# A nanobody against a bacterial four helix bundle protein

The starting design is a 121-residue nanobody (VHH) that sits against the helices and adjoining loops of a bacterial four helix bundle protein. All structures and binding effects described here are computed predictions, and none is measured.

Target: MAVKSYRDLIVWQKAMDVADDIYSLTSRFPKNEAYGLTSQLRRASVSIPSNIAEGQSRGTTTEFLRFLSIAQGSRAEVETQLLLSKRLAYIDDEELYKALKDLEEIAKMLHTLIESLTAKINGL

Starting design: QVQLVESGGGLVQAGGSLRLSCAASGFTVSKEDMWWYRQAPGKEREWVAAIYRYGGSTWYADSVKGRFTISRDNAKNTVYLQMNSLKPEDTAVYYCNVKKPGPGGPLEKYWGQGTQVTVSA

Co-folded model of the target and the binder:
Amino acid sequence: MAVKSYRDLIVWQKAMDVADDIYSLTSRFPKNEAYGLTSQLRRASVSIPSNIAEGQSRGTTTEFLRFLSIAQGSRAEVETQLLLSKRLAYIDDEELYKALKDLEEIAKMLHTLIESLTAKINGL
Amino acid sequence: QVQLVESGGGLVQAGGSLRLSCAASGFTVSKEDMWWYRQAPGKEREWVAAIYRYGGSTWYADSVKGRFTISRDNAKNTVYLQMNSLKPEDTAVYYCNVKKPGPGGPLEKYWGQGTQVTVSA
């Protein structure tokens, strides 16, 4: 992979955009959620690009794969918490759909990257 | 006392253009995500376009992408929908919408009265 830094990775860029969107969306949540769903969504959304960056920076393909798997887990956590936010009527169907579509794109990019890197380490 | 007033609808031939306006009062459009929806006769209301409060990024339904452009004028507290290459299937009442938190926490949605767009073949 001829990437000069994790900032060149499209999946990292997309994950940063999702984090921005989550901060914007949760800024509207009730104040009694400040240490509840608001905090949890923001933490999980930041974790996606953070794990991508940490994995890439550790310098081995095996470590990168580990952190990409953690990033996929964080993506699923954001999805779960958005679905709950919809049940609580903090967001509507259109807002949920946009966020889920962006998370699905991240899931596909992570899957493709994981497959590529797994093929690279086969034969150890 | 959130109020939204749409205007600019009318009758236009297929391939034509219209610009809809949504004048807002009771809140500042630059501090809210603003949406356009439409409702054709006998159909459910569907979203068309949105503009985000931060950074002004936009999002469009697939059926209008590349043909419609949402924008805002913060000085006039107004949101626009530029509709180009109109098709008969774009015929609908068009609504402006803002989503704000309600007193109990659940979302409240505010709508204008709508403006009719009719596209003839």

Numbering runs sequentially along each chain and follows no antibody convention. In the binder's CDR2, Tyr52 rests on target Asp21, Tyr54 on Ser24, and Trp59 on Glu94 and Lys98. Trp35 of CDR1 covers target Glu94 and Glu95, and the framework's Tyr37 and Trp47 also meet Glu94. From CDR3, Lys99 and Lys109 form salt bridges with target Asp92, while Pro106 and Leu107 lie along the target loop around Ala89.

Each candidate carries one swap and is compared with the reference, meaning the best design so far. The starting design is the first reference.

## CDR2 along the target helix

The first candidate is R53S. Binder Arg53 hydrogen-bonds to target Ser27 and the backbone of Ser24, but its positive charge lies close to that of target Arg28. With R53S, predicted affinity for the target will probably stay put. Ser53 only grazes the two serines, while binder Tyr54 gains contact with target Tyr23 and binder Ser57 gains a hydrogen bond to Asp21. These gains and the relief of repulsion may offset the lost bonds. The reference is unchanged.

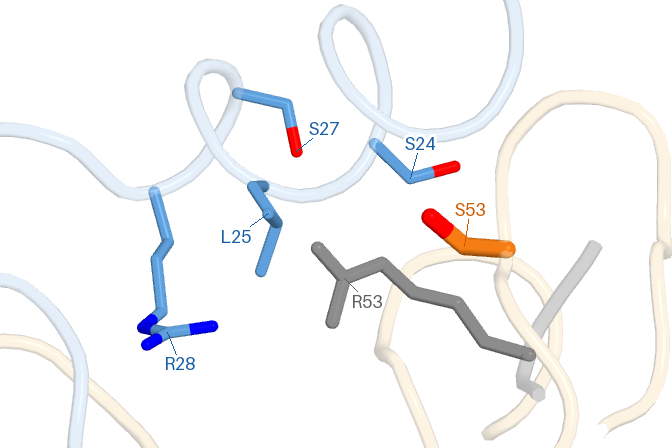
R53S, with the old side chain in gray, the new one in orange, and target Ser24, Leu25, Ser27 and Arg28 in blue. The close-ups each come from a single predicted structure, whose polar contacts are dashed; the text counts only contacts that most of the models share.

Y52N replaces the binder ring that rests on target Asp21 with a short amide. This swap is likely a major setback for predicted binding. The candidate has no reliable modelled placement on the target, so there are no new contacts to read. Asparagine plausibly cannot fill the space that the ring occupies against the helix. Tyr52 stays.

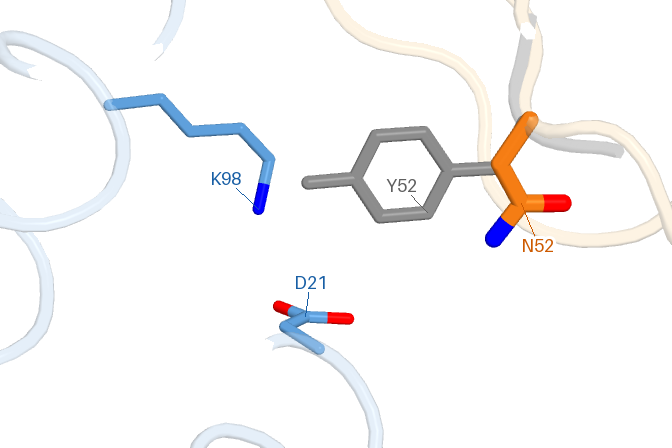
Y52N laid onto the reference pose, with target Asp21 and Lys98.

## CDR3 and its surroundings

E108V changes binder Glu108, which has no lasting contact with the target. Think of it as a predicted upgrade to binding. Val108 makes no lasting contact either, so the contacts do not explain the gain. Removing a negative charge may help near an acidic target surface, or valine may favor a useful loop shape. E108V is carried into the reference.

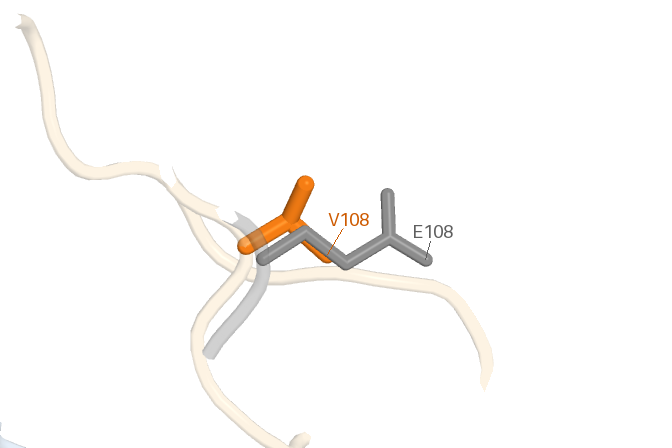
E108V, with no target residue near enough to be drawn.

Next is P101A, at a binder proline that lies against target Arg28. With alanine here, computed affinity will probably increase. Ala101 only brushes Arg28, and the other changes appear in CDR2. Binder Tyr52 now touches target Ser24, Tyr54 gains a backbone hydrogen bond to that serine, and Arg53 trades its hydrogen bond to target Ser27 for packing. Releasing proline's backbone constraint may let the whole binder settle a little differently. The reference now holds E108V+P101A.

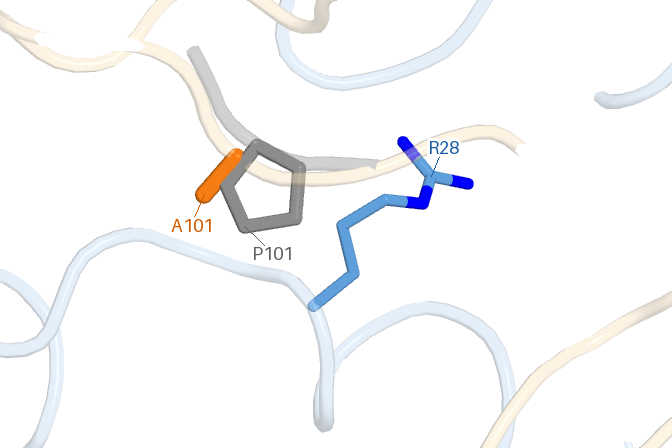
P101A beside target Arg28.

K100L puts a branched hydrocarbon in place of binder Lys100, which makes only glancing contact with target Arg28. The swap is likely a large setback for modelled binding. Leu100 touches Arg28 just as lightly, but CDR2 loses the Tyr52 packing and Tyr54 backbone hydrogen bond to target Ser24, along with the Ser57 hydrogen bond to Asp21. The effect seems indirect, perhaps a hydrophobic side chain shifting CDR3 and with it the seating of the binder. Lys100 is retained.

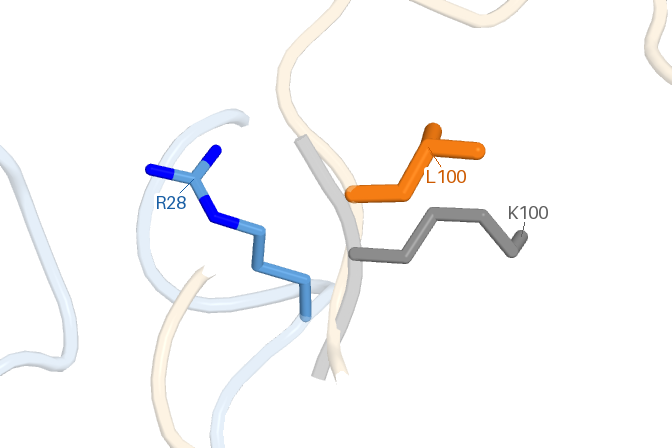
K100L beside target Arg28.

K109R keeps the positive charge of binder Lys109, which lies against target Asp92 and forms a salt bridge with it. Think of this one as a severe downgrade to predicted binding. No dependable bound arrangement emerges. Arginine ends in a broad, flat group with different hydrogen-bonding geometry from lysine's compact amine, so the site may depend on shape as well as charge. The reference keeps Lys109.

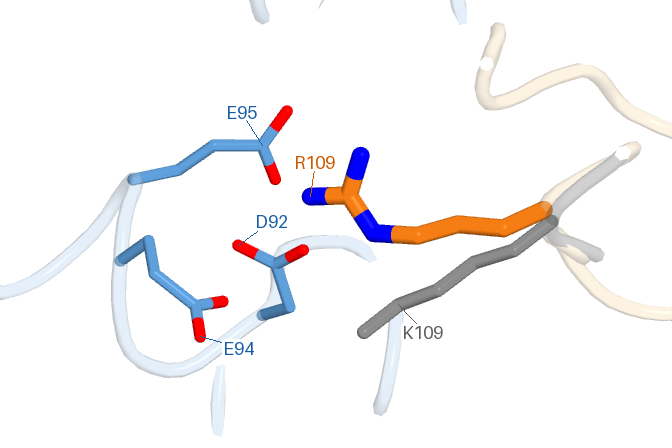
K109R laid onto the reference pose, with target Asp92, Glu94 and Glu95.

## CDR1 and CDR2 near target Ser24 and Asp21

D33N removes the charge from binder Asp33, which sits near the likewise negative target Glu95. With this swap, affinity is expected to rise. Asn33 lies against target Ser24 and hydrogen-bonds to its backbone. Binder Arg53 loses its packing on Ser24 but also leaves the vicinity of target Arg28, and binder Tyr54 loses a hydrogen bond to Ser27. The likely reason for the gain is that an amide of nearly the same size removes repulsion and supplies a hydrogen-bond donor. The reference becomes E108V+P101A+D33N.

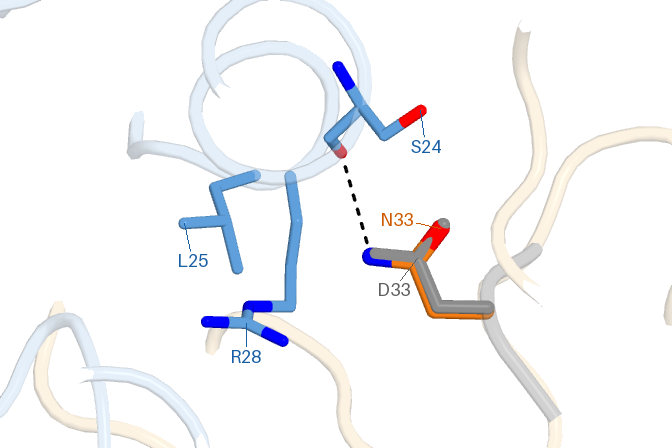
D33N with target Ser24, Leu25 and Arg28.

S57G strips the side chain from binder Ser57, which in this reference only skims target Asp21. It is likely a setback for computed binding. Gly57 has no persistent target contact. Binder Asn33 and Tyr52 both lose their hold on target Ser24, although Tyr52 picks up Lys98 and Arg53 returns to Ser24. Glycine may loosen CDR2 enough to disturb its neighbors. The swap is dropped.

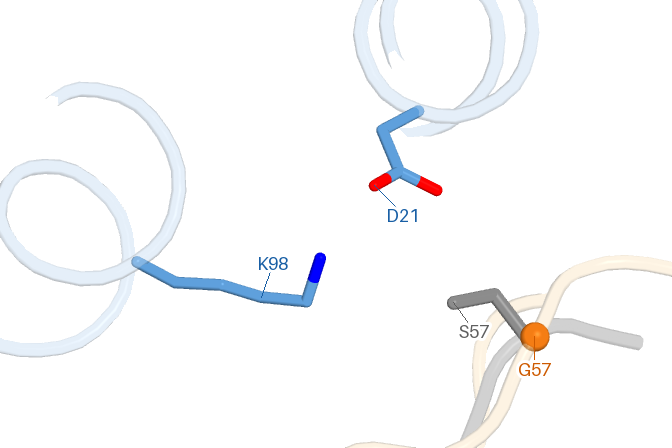
S57G with target Asp21 and Lys98.

## CDR3 near target Arg28, CDR1 near Glu94 and Glu95

A101Y places a large ring at binder Ala101, which lightly touches target Arg28 and Pro30. Think of it as a downgrade to modelled binding. Tyr101 does settle against target Pro30 and Tyr90, and binder Tyr52 gains contact with Lys98, but binder Lys99 comes away from target Arg28. Added contact at one position need not help the whole interface. Since alanine outperforms both proline and tyrosine, a small, unconstraining residue seems to suit this spot, and Ala101 stays.

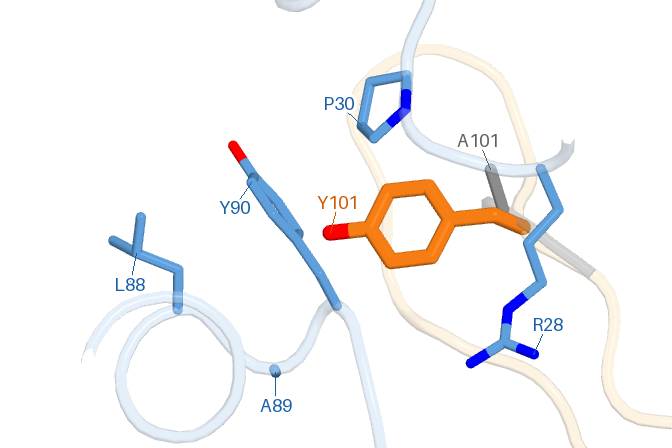
A101Y with target Arg28, Pro30, Leu88, Ala89 and Tyr90.

K100Y brings an aromatic ring to binder Lys100, still at the fringe of target Arg28. In the event of this swap, predicted affinity will probably fall sharply. The candidate finds no convincing position on the target. As with leucine, a bulkier and less polar side chain may alter the shape of CDR3, though there are no contacts to confirm this. The reference stands.

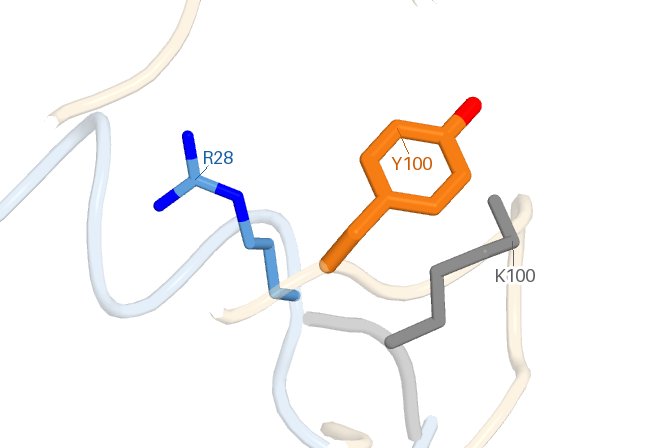
K100Y beside target Arg28.

W35N shrinks binder Trp35, whose indole lies across target Glu94 and Glu95. It is likely a major setback for predicted binding, and the modelled complex becomes uncertain. Glutamates have hydrocarbon stems that a broad ring can cover, and asparagine probably offers too little surface to do the same. Trp35 is kept.

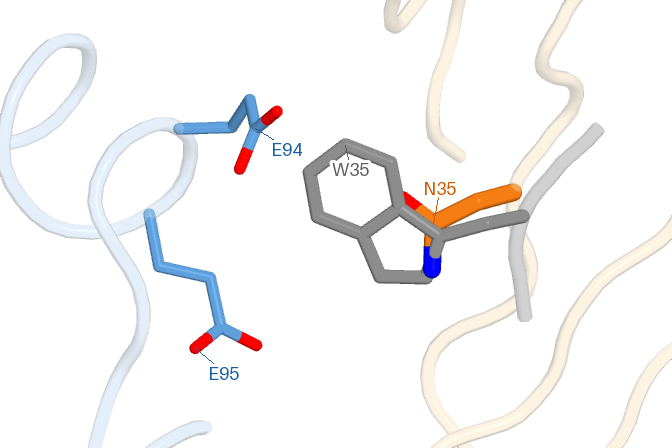
W35N with target Glu94 and Glu95.

K100W exchanges binder Lys100, with its faint contact to target Arg28, for the largest aromatic side chain. Think of it as a steep downgrade in expected binding. The binder has no trustworthy placement. Tryptophan joins leucine and tyrosine in suggesting that hydrophobic bulk is poorly tolerated here, even though the lysine itself hardly meets the target. The candidate is set aside.

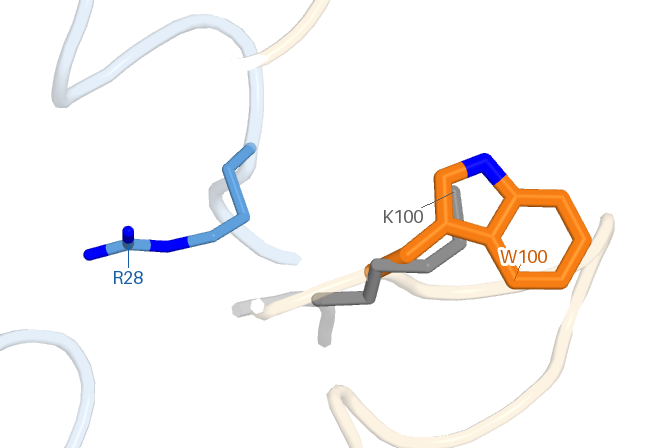
K100W laid onto the reference pose, with target Arg28.

W35P substitutes proline for the binder indole that covers target Glu94 and Glu95. With this swap, computed affinity will probably drop a long way. No well-defined complex results. Proline removes a backbone hydrogen-bond donor and may distort the strand, but asparagine also fares badly, so loss of the ring is the simplest shared explanation. Trp35 remains in the reference.

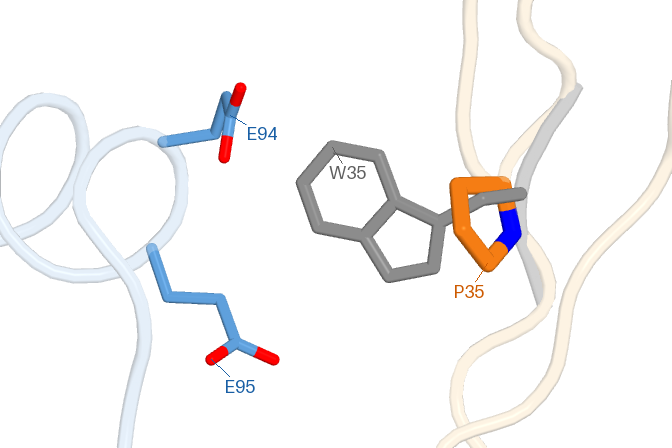
W35P laid onto the reference pose, with target Glu94 and Glu95.

## CDR2 and the acidic patch around target Asp21

Y52K offers a positive charge at binder Tyr52, which now lies across target Asp21, Ser24 and Leu25. The swap is likely a large setback for modelled binding. The candidate cannot be placed with confidence. Lysine could in principle pair with Asp21, but a thin, flexible chain is probably a poor substitute for a ring spanning that stretch of helix. The reference is unchanged.

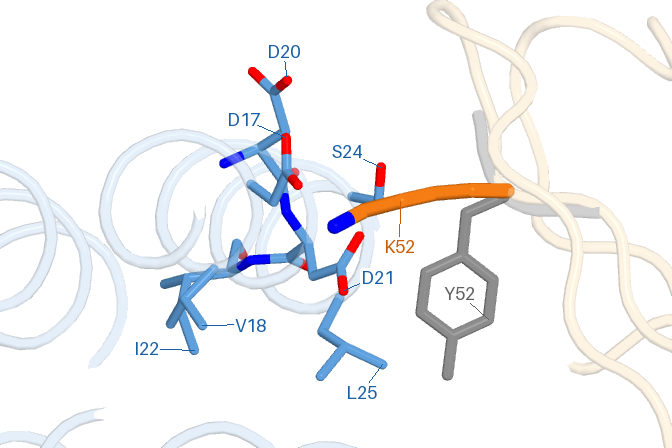
Y52K laid onto the reference pose, with target residues including Asp17, Asp20, Asp21, Ser24 and Leu25.

Y52N comes up again, this time on the E108V+P101A+D33N background, where the binder ring meets target Ser24 and Leu25 as well as Asp21. Think of it once more as a heavy downgrade to predicted binding. The bound arrangement is again unresolved. The same result on two backgrounds strengthens the inference that the ring's packing matters and that the accepted swaps cannot make up for it. Tyr52 stays.

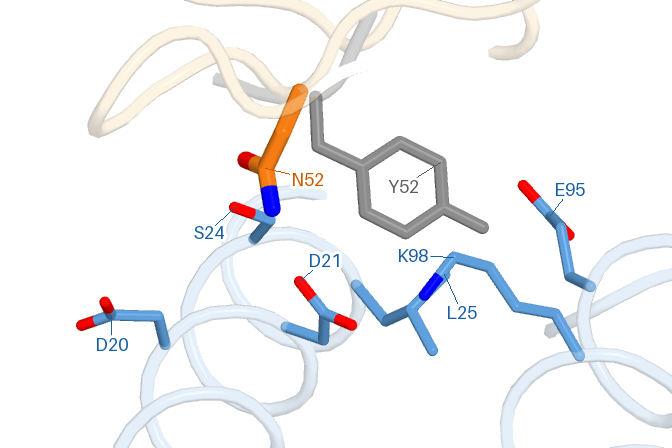
Y52N laid onto the reference pose, with target Asp20, Asp21, Ser24, Leu25, Glu95 and Lys98.

S57R puts a long, positive side chain at binder Ser57, which scarcely reaches target Asp21. In the event of S57R, predicted affinity will probably increase. Arg57 lies against target Asp17 and Asp21 and forms salt bridges with both, as well as with Asp102. It also comes near the positive target Lys98, a cost that the acidic cluster apparently outweighs. The order of glycine, serine and arginine suggests that reaching this patch pays. The reference becomes E108V+P101A+D33N+S57R.

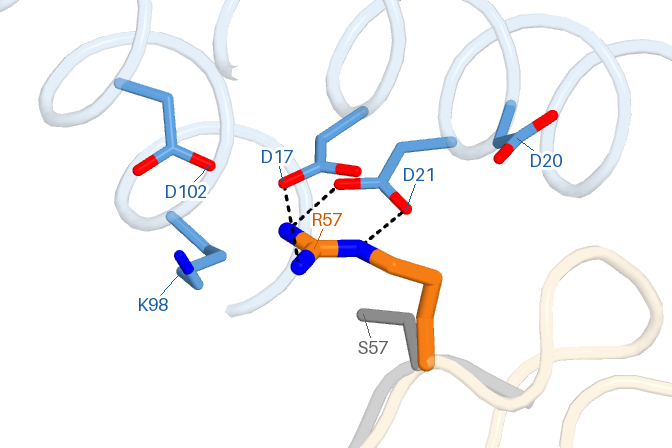
S57R with target Asp17, Asp20, Asp21, Lys98 and Asp102.

## CDR3 and CDR1 around target Arg28 and Ser24

K100Q replaces binder Lys100, still just grazing target Arg28, with a neutral polar side chain. It is likely a wash for computed binding. Gln100 makes the same marginal contact. The positive charge therefore seems dispensable, and what lysine and glutamine share, unlike leucine, tyrosine and tryptophan, is a slender, flexible chain with a polar tip. The reference keeps lysine.

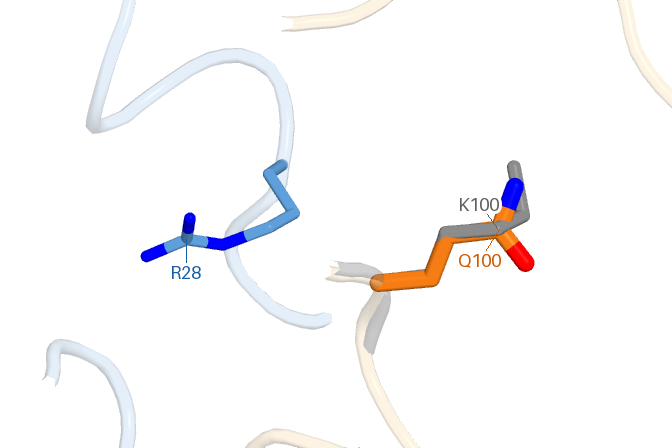
K100Q beside target Arg28.

N33R lengthens binder Asn33, which rests on target Ser24 and hydrogen-bonds to its backbone, and gives it a positive charge. Think of it as a large downgrade to expected binding. Arg33 bonds to the backbone of target Asp21 instead. Binder Tyr52 loses contact with target Ser24 and Leu25, and Tyr54 with Tyr23. Hydrogen bonds appear from binder Tyr37 to Glu94 and from Arg53 to Ser27, and Ala101 closes on target Arg28, but these do not compensate. Arginine is probably too long for the space and displaces the CDR2 rings. Asn33 is retained.

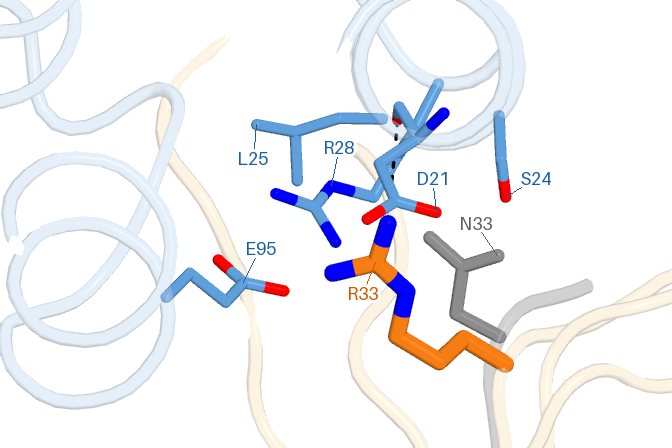
N33R with target Asp21, Ser24, Leu25, Arg28 and Glu95.

## The whole interface

The best design overall is D33N+S57R+P101A+E108V. It is predicted to bind far better than the starting design, and its interface is modelled with confidence.

Final design: QVQLVESGGGLVQAGGSLRLSCAASGFTVSKENMWWYRQAPGKEREWVAAIYRYGGRTWYADSVKGRFTISRDNAKNTVYLQMNSLKPEDTAVYYCNVKKAGPGGPLVKYWGQGTQVTVSA

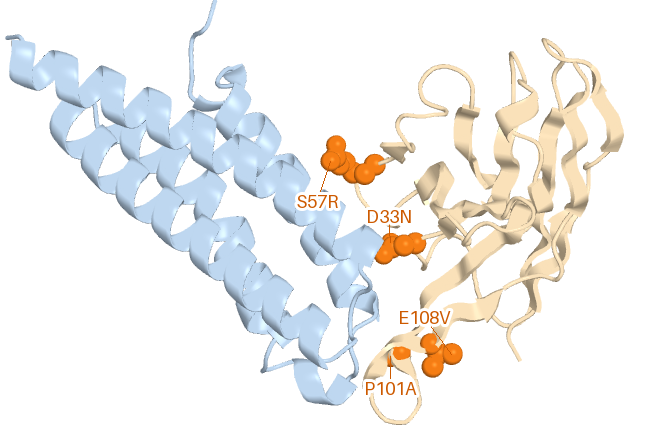
The final complex, with the target in pale blue, the binder in pale orange, and the side chains of D33N+S57R+P101A+E108V as orange spheres.

The predictions favor a binder that lays aromatic rings on the target's helices and sets positive charges against its acidic patches. Binder Trp35 on target Glu94 and Glu95, and Tyr52 on Asp21, Ser24 and Leu25, tolerate none of the replacements tried. Arginine at binder position 57 reaches target Asp17, Asp21 and Asp102, whereas position 109 prefers lysine to arginine against Asp92. Binder Tyr37, Trp47, Tyr54, Trp59, Lys99, Pro106 and Leu107 also line the interface, though no swap tests them.

Around that core, the predictions favor a small neutral amide at binder position 33, alanine at 101, a flexible polar residue at 100, and valine over glutamate at 108. Position 53 accepts serine about as well as arginine in the starting design. They argue against giving up the rings at 35 and 52, placing aspartate or arginine at 33, using glycine at 57, and adding hydrophobic bulk at 100 or a large ring at 101.